# Interface mutations in a minibinder for a two-component response regulator

The target is a two-component response regulator.

Target sequence: MKILIVDDESLIRELILQIIDELEDMDIETIEACDGVEGLELIKKEKPDIVLLDIMMPKMSGFEICRILQKEPPSWDMKVVMLTAKGQEIDKQTAKELGVKWYITKPFKIDDIIKLLKELTEVH

Starting binder sequence: PSEREREERWRREGVRLVEVLAKEEGVKGAEELKKKVLESEEAYRKLKVLHEHIQAYPRDSKSGRRYLRQLFRFSDRIRRAQ

The predicted pose of the binder on its target:
Amino acid sequence: MKILIVDDESLIRELILQIIDELEDMDIETIEACDGVEGLELIKKEKPDIVLLDIMMPKMSGFEICRILQKEPPSWDMKVVMLTAKGQEIDKQTAKELGVKWYITKPFKIDDIIKLLKELTEVH
Amino acid sequence: PSEREREERWRREGVRLVEVLAKEEGVKGAEELKKKVLESEEAYRKLKVLHEHIQAYPRDSKSGRRYLRQLFRFSDRIRRAQ
């Protein structure tokens, strides 16, 4: 299982990585990107199974990445989880139009992230 | 806002944030931590993110305990950094 974390705030990536470490019974490889351009490059290069994708980033927003992926969809079953902040209501509406099914709101509740990642990594 | 106004704001907010962290959360080395925050907007932003996460959850919850632990680790790290 390969998870890509795309967020320009290194502390957010650190918090997520520590939560993923609690999934010890799962074989998870993690990859980080610090902006949207790097995120898109790593999606193409590394072909992650799950992308945790922040909306507001320098160079290229999470929504711009989603638009690109709609035009050129990955050949594998890649799941995108948007990372949203309180007050990003318009962002949620736009993400729905882009077909994004999964959201995690900052500040994070650890159990919600664990539950979602277990659901998304289910073998079946 | 101008770059000067933005720098003045985060510096004032950073000093206040460190004072709050020292008083309410028990973060040590407040004077050295203020110095690091005044030198680095990145240090300020990271402390702010941690504080927001701490305030969102009860301190005796799984999330609250995790974020308090991260606050102490991070504050120690930046205080000891050059």

All structures and changes in binding described here come from computation, not from measurement.

## Contacts along the target's Glu9–Glu22 stretch

The first design carries Arg66→Phe in binder helix 4, where the arginine forms a salt bridge with target Glu22 and rests against Ile110. It scores far above the start and becomes the incumbent. Phe66 lies against target Gln18, Ile19 and Ile110, while binder Arg69 takes over the bridge to Glu22. This partly nonpolar site may prefer an uncharged residue, although the contacts cannot separate the effect of adding the ring from that of removing arginine.

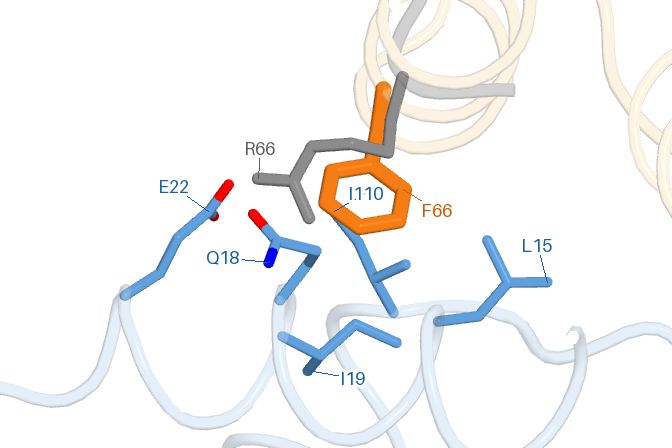
Arg66→Phe, with the old side chain in gray, the new one in orange, and target Leu15, Gln18, Ile19, Glu22 and Ile110 in blue. Each close-up shows one of several predicted models, with close polar atoms joined by dashes; the description keeps to bonds found in a majority of the models.

In binder helix 3, Arg45→Leu replaces the salt-bridge partner of target Glu9. The design scores below the incumbent. Leu45 makes no stable contact, and binder Val49 loses touch with target Glu9 and Ile12. A nonpolar side chain probably has little to offer the acidic loop residue.

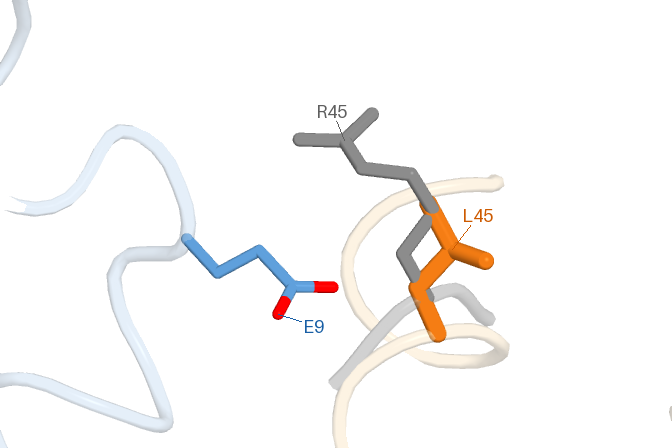
Arg45→Leu beside target Glu9.

Gln70→Lys alters a helix 4 residue that lies against target Leu15 and Gln18. The result scores below the incumbent. Lysine keeps those contacts and adds a salt bridge to target Glu14, but binder Arg69 loses its bridge to Glu22 and binder Arg73 its hydrogen bond to Gln18. Another positive charge may unsettle these neighboring arginines.

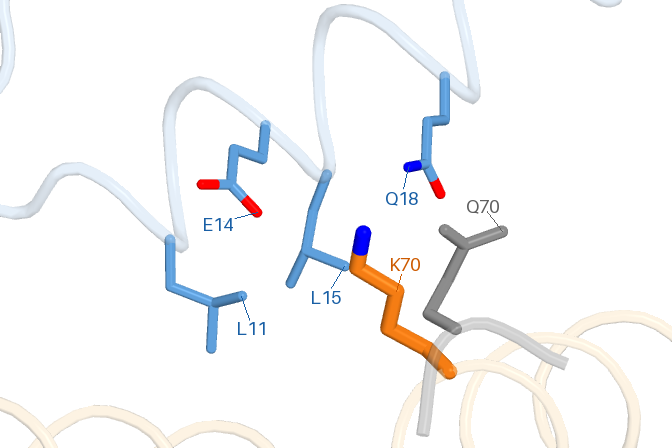
Gln70→Lys with target Leu11, Glu14, Leu15 and Gln18.

## Around target Leu15 and the Pro107–Lys109 loop

Binder Tyr67, in helix 4, touches target Leu15 and Ile110 and hydrogen-bonds to the Phe108 backbone. With Tyr67→Trp, the design scores far below the incumbent. Tryptophan retains the bond and the Leu15 contact but leans on Phe108 instead of Ile110, and binder His53 separates from Leu15. The larger ring plausibly disturbs a closely fitted region.

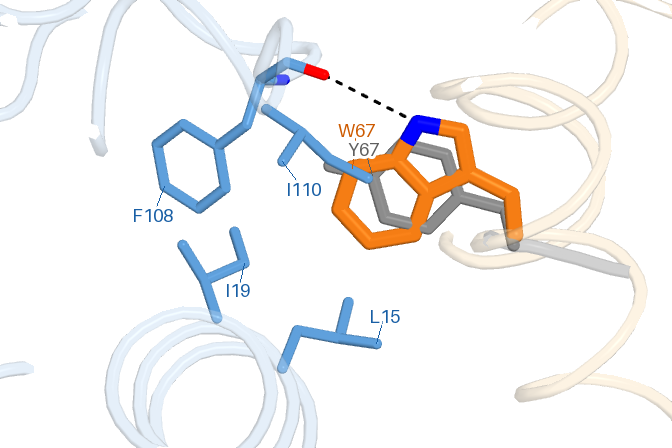
Tyr67→Trp among target Leu15, Ile19, Phe108 and Ile110.

The next design pairs Glu52→Gln, at a helix 3 position that only grazes target Pro107, with Phe66→Leu, which replaces the ring against target Gln18, Ile19 and Ile110. It scores below the incumbent. Gln52 remains peripheral, Leu66 no longer reaches Ile19, and binder Arg73 loses its bond to Gln18. Branched leucine may fit the site less well, but neither mutation is tested alone.

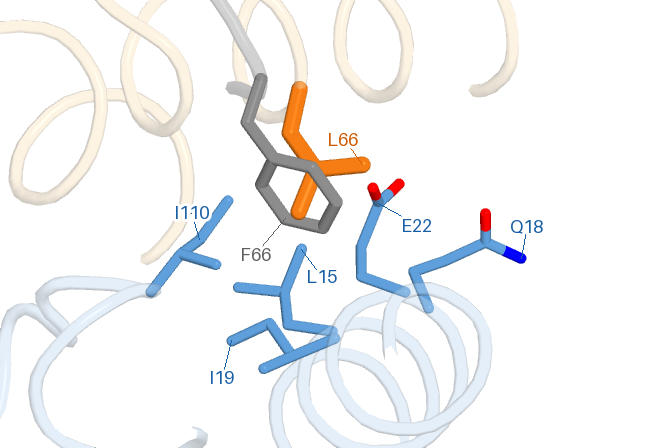
Phe66→Leu with target Leu15, Gln18, Ile19, Glu22 and Ile110.

Tyr57→Leu changes a binder loop residue that lies along target Pro107, Phe108 and Lys109 and hydrogen-bonds to their backbone. This design scores far below the incumbent. Leu57 touches only Lys109. The likely explanation is that leucine has neither a broad face to cover the target loop nor a polar group to engage its backbone.

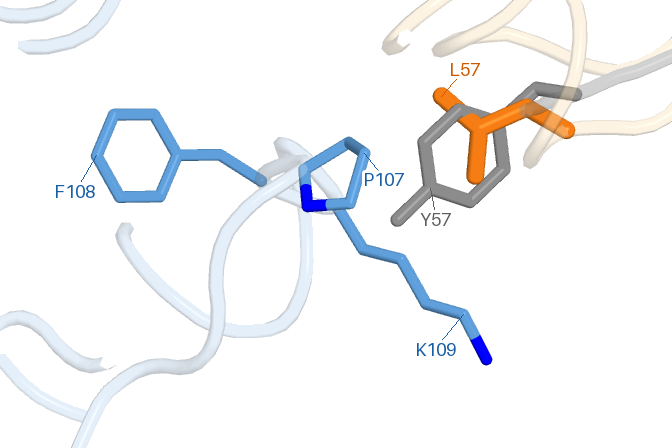
Tyr57→Leu beside target Pro107, Phe108 and Lys109.

Tyr57→Trp replaces the same tyrosine along the same target loop, and scores about level with the incumbent, which keeps its tyrosine. Trp57 contacts target Phe108 and Lys109 and bonds to the Phe108 backbone. An aromatic side chain with a hydrogen-bond donor appears sufficient here, even without reaching Pro107.

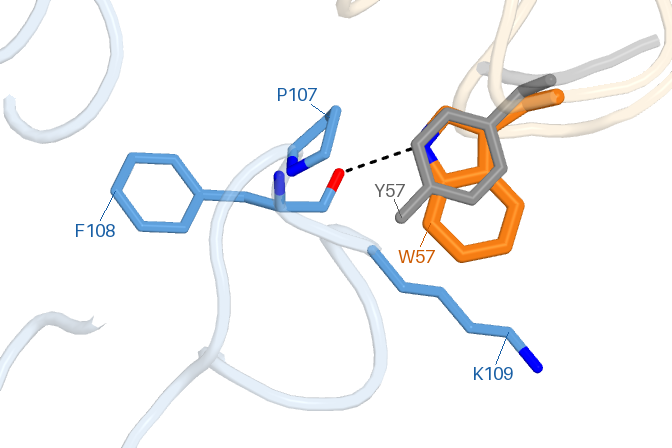
Tyr57→Trp beside target Pro107, Phe108 and Lys109.

## The flanks at target Ile110 and Leu11

Two helix 4 mutations come together in Ser63→Asp and Phe74→Thr. The serine hydrogen-bonds to the backbone of target Ile110, whereas the phenylalanine has no consistent target contact. The design scores above the incumbent, and both mutations are carried forward. Asp63 keeps the bond and also settles against target Lys109 and Ile110, while Thr74 just brushes target Leu11. A carboxylate should suit a backbone amide at the start of a target helix, particularly near a lysine, but the gain cannot be assigned to either mutation alone.

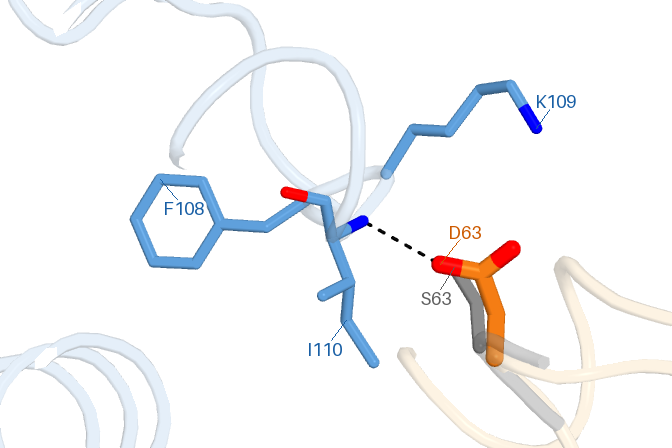
Ser63→Asp with target Phe108, Lys109 and Ile110.

Val49→Ile enlarges a helix 3 residue seated against target Glu9, Leu11 and Ile12. Scoring above the incumbent, this design takes its place. Ile49 has the same partners; elsewhere, binder Lys62 gains contact with target Ile110 and binder Lys46 loses a salt bridge to target Glu14. The extra carbon may fill the nonpolar space better, though the contacts alone do not explain the gain.

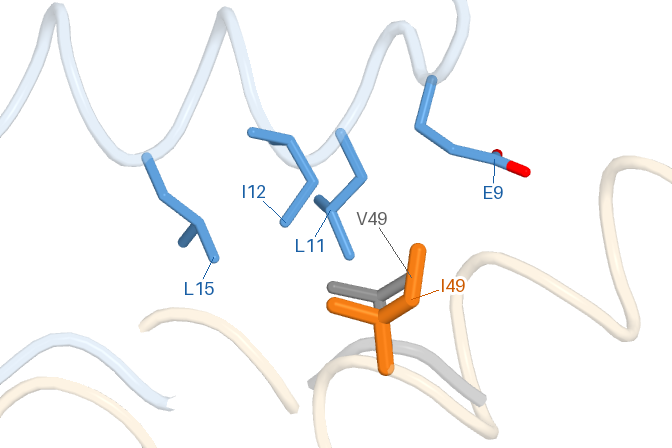
Val49→Ile among target Glu9, Leu11, Ile12 and Leu15.

## Binder helix 3 opposite target Pro107

Binder His53 sits against target Leu15, Pro107 and Phe108 and hydrogen-bonds to the Phe108 backbone. His53→Phe scores about the same as the incumbent and is not retained. Phenylalanine gives up the bond but extends its contacts to target Ile12 and Lys106, so wider packing may offset the lost polar interaction.

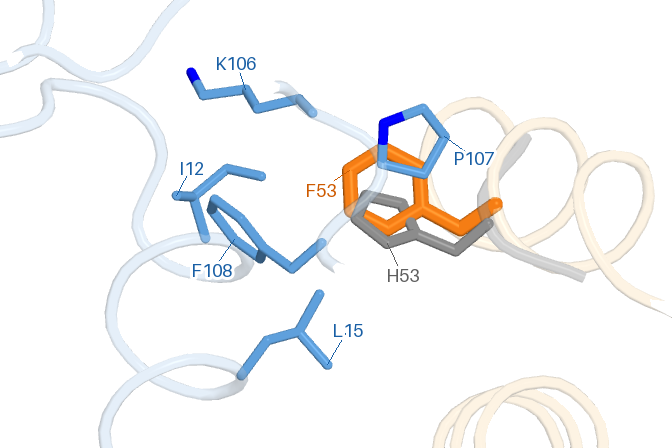
His53→Phe with target Ile12, Leu15, Lys106, Pro107 and Phe108.

His53→Leu puts an aliphatic side chain in the histidine's place between target Leu15 and the loop. Here the design scores far below the incumbent. Leu53 reaches only Pro107, while binder Ile49 parts from target Ile12 and binder Ala56 from Pro107. Together with the phenylalanine result, this suggests that a flat ring is needed to span the site.

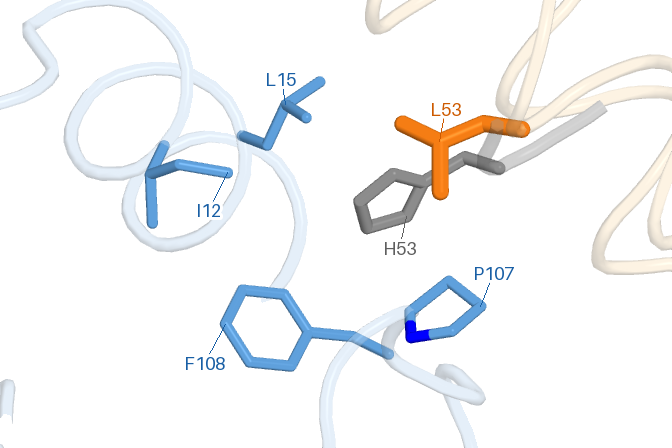
His53→Leu with target Ile12, Leu15, Pro107 and Phe108.

Ala56→Val enlarges a helix 3 residue touching target Pro107, and the accompanying Phe66→Ser removes the ring beside target Gln18, Ile19 and Ile110. The pair scores far below the incumbent. No reliable bound arrangement is predicted, so new contacts cannot be described. Crowding by valine, lost packing with serine, or both could be responsible.

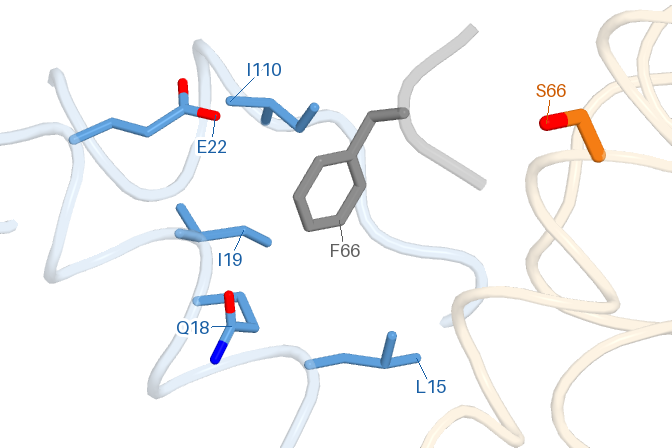
Phe66→Ser, with the variant overlaid on the incumbent's pose, near target Leu15, Gln18, Ile19, Glu22 and Ile110.

## Binder helix 4 opposite target Ile110 and Gln18

Asp63→Pro replaces the residue that touches target Lys109 and Ile110 and bonds to the Ile110 backbone. The design scores far below the incumbent. Proline makes no such bond and only skims Ile110, and binder His53 loses contact with target Leu15. The missing hydrogen-bond acceptor is a likely cause, perhaps compounded by proline's rigid backbone.

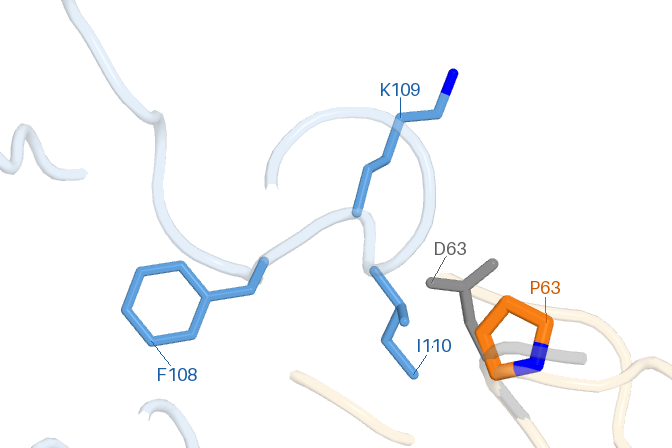
Asp63→Pro beside target Phe108, Lys109 and Ile110.

Arg73→Ala trims a side chain that hydrogen-bonds to target Gln18. It scores neither clearly above nor clearly below the incumbent, which stands. Ala73 has no lasting target contact and the rest of the interface is unchanged, suggesting that this bond contributes little to predicted binding.

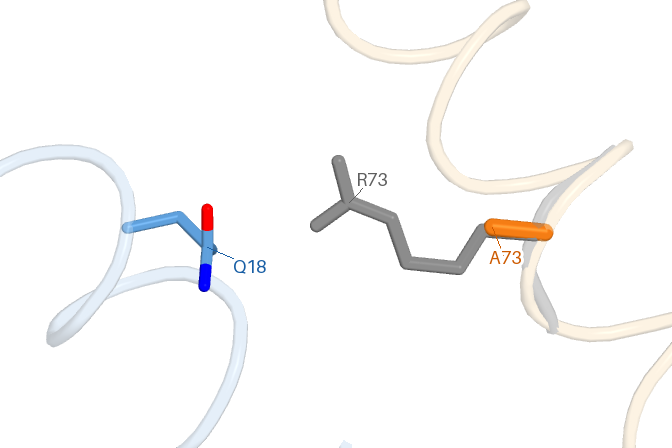
Arg73→Ala beside target Gln18.

Phe66→Asn swaps the ring against target Gln18, Ile19 and Ile110 for a small, neutral amide. The design scores roughly even with the incumbent, and Phe66 stays. Asn66 touches only Ile110, so the contacts do not explain the tolerance. The earlier gain at this position may owe more to removing arginine than to aromatic packing, although the binder has since changed elsewhere.

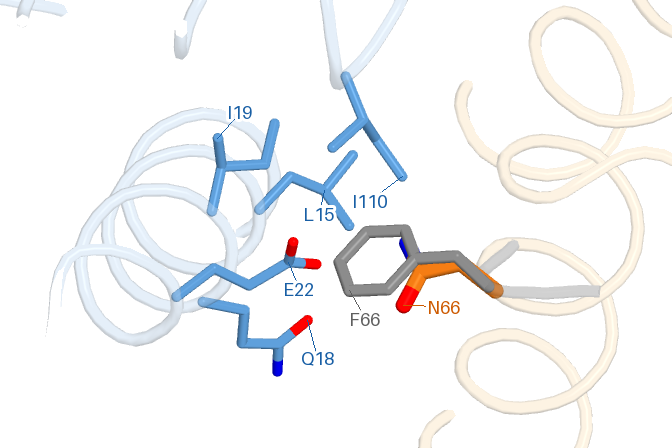
Phe66→Asn with target Leu15, Gln18, Ile19, Glu22 and Ile110.

Asp63→Ala removes the carboxylate that sits by target Lys109 and bonds to the Ile110 backbone. This design scores far below the incumbent. Ala63 scarcely reaches Ile110, and binder Lys62 also loses contact with that residue. Because alanine is well suited to helices, the loss it shares with proline points to the missing polar interaction more than to backbone strain.

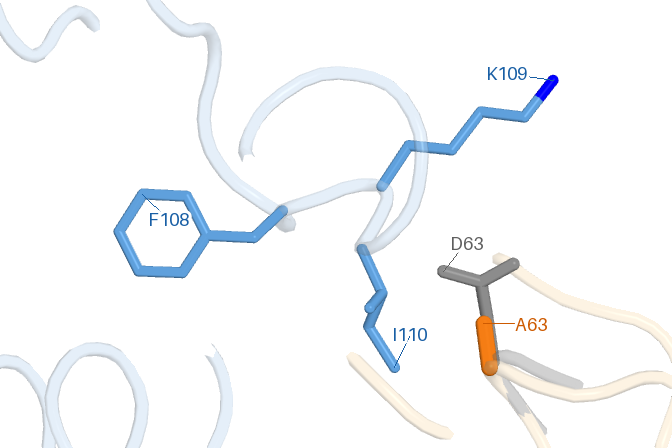
Asp63→Ala beside target Phe108, Lys109 and Ile110.

## The whole interface

The best design overall combines Val49→Ile, Ser63→Asp, Arg66→Phe and Phe74→Thr. It scores far above the start, and its interface is predicted with confidence.

Final binder sequence: PSEREREERWRREGVRLVEVLAKEEGVKGAEELKKKVLESEEAYRKLKILHEHIQAYPRDSKDGRFYLRQLFRTSDRIRRAQ

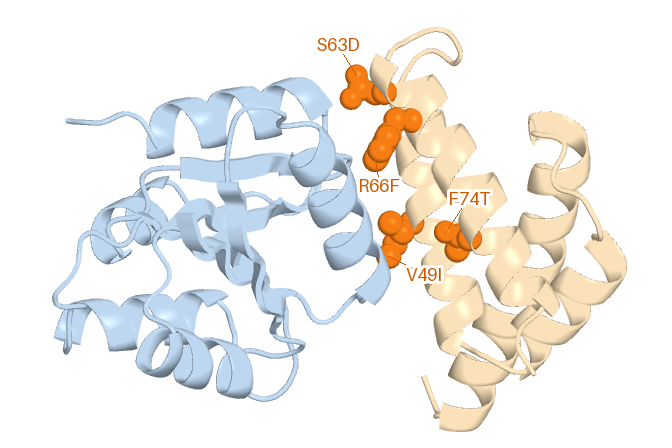
The final complex, with the target in pale blue, the binder in pale orange and the side chains that differ from the start as orange spheres.

The predictions favor a binder that covers target Leu11, Ile12 and Leu15 while hydrogen-bonding to the target backbone from Pro107 to Ile110. Binder positions 53, 57, 63 and 67 appear to carry this interface. They call for a flat ring at 53 (His or Phe), an aromatic hydrogen-bond donor at 57 (Tyr or Trp), a small hydrogen-bond acceptor at 63 (Asp in the best design, alongside Thr74) and Tyr at 67. Around them, the favored binder residues are Ile at 49, Arg at 45 opposite target Glu9, and an uncharged residue at 66, where Phe and Asn do comparably well. Binder Arg73 appears dispensable.

The predictions disfavor Leu at binder positions 45, 53 and 57, Ala or Pro at 63, Arg at 66, Trp at 67 and Lys at 70. They also disfavor Gln52 with Leu66 and Val56 with Ser66, although these are assessed only as pairs.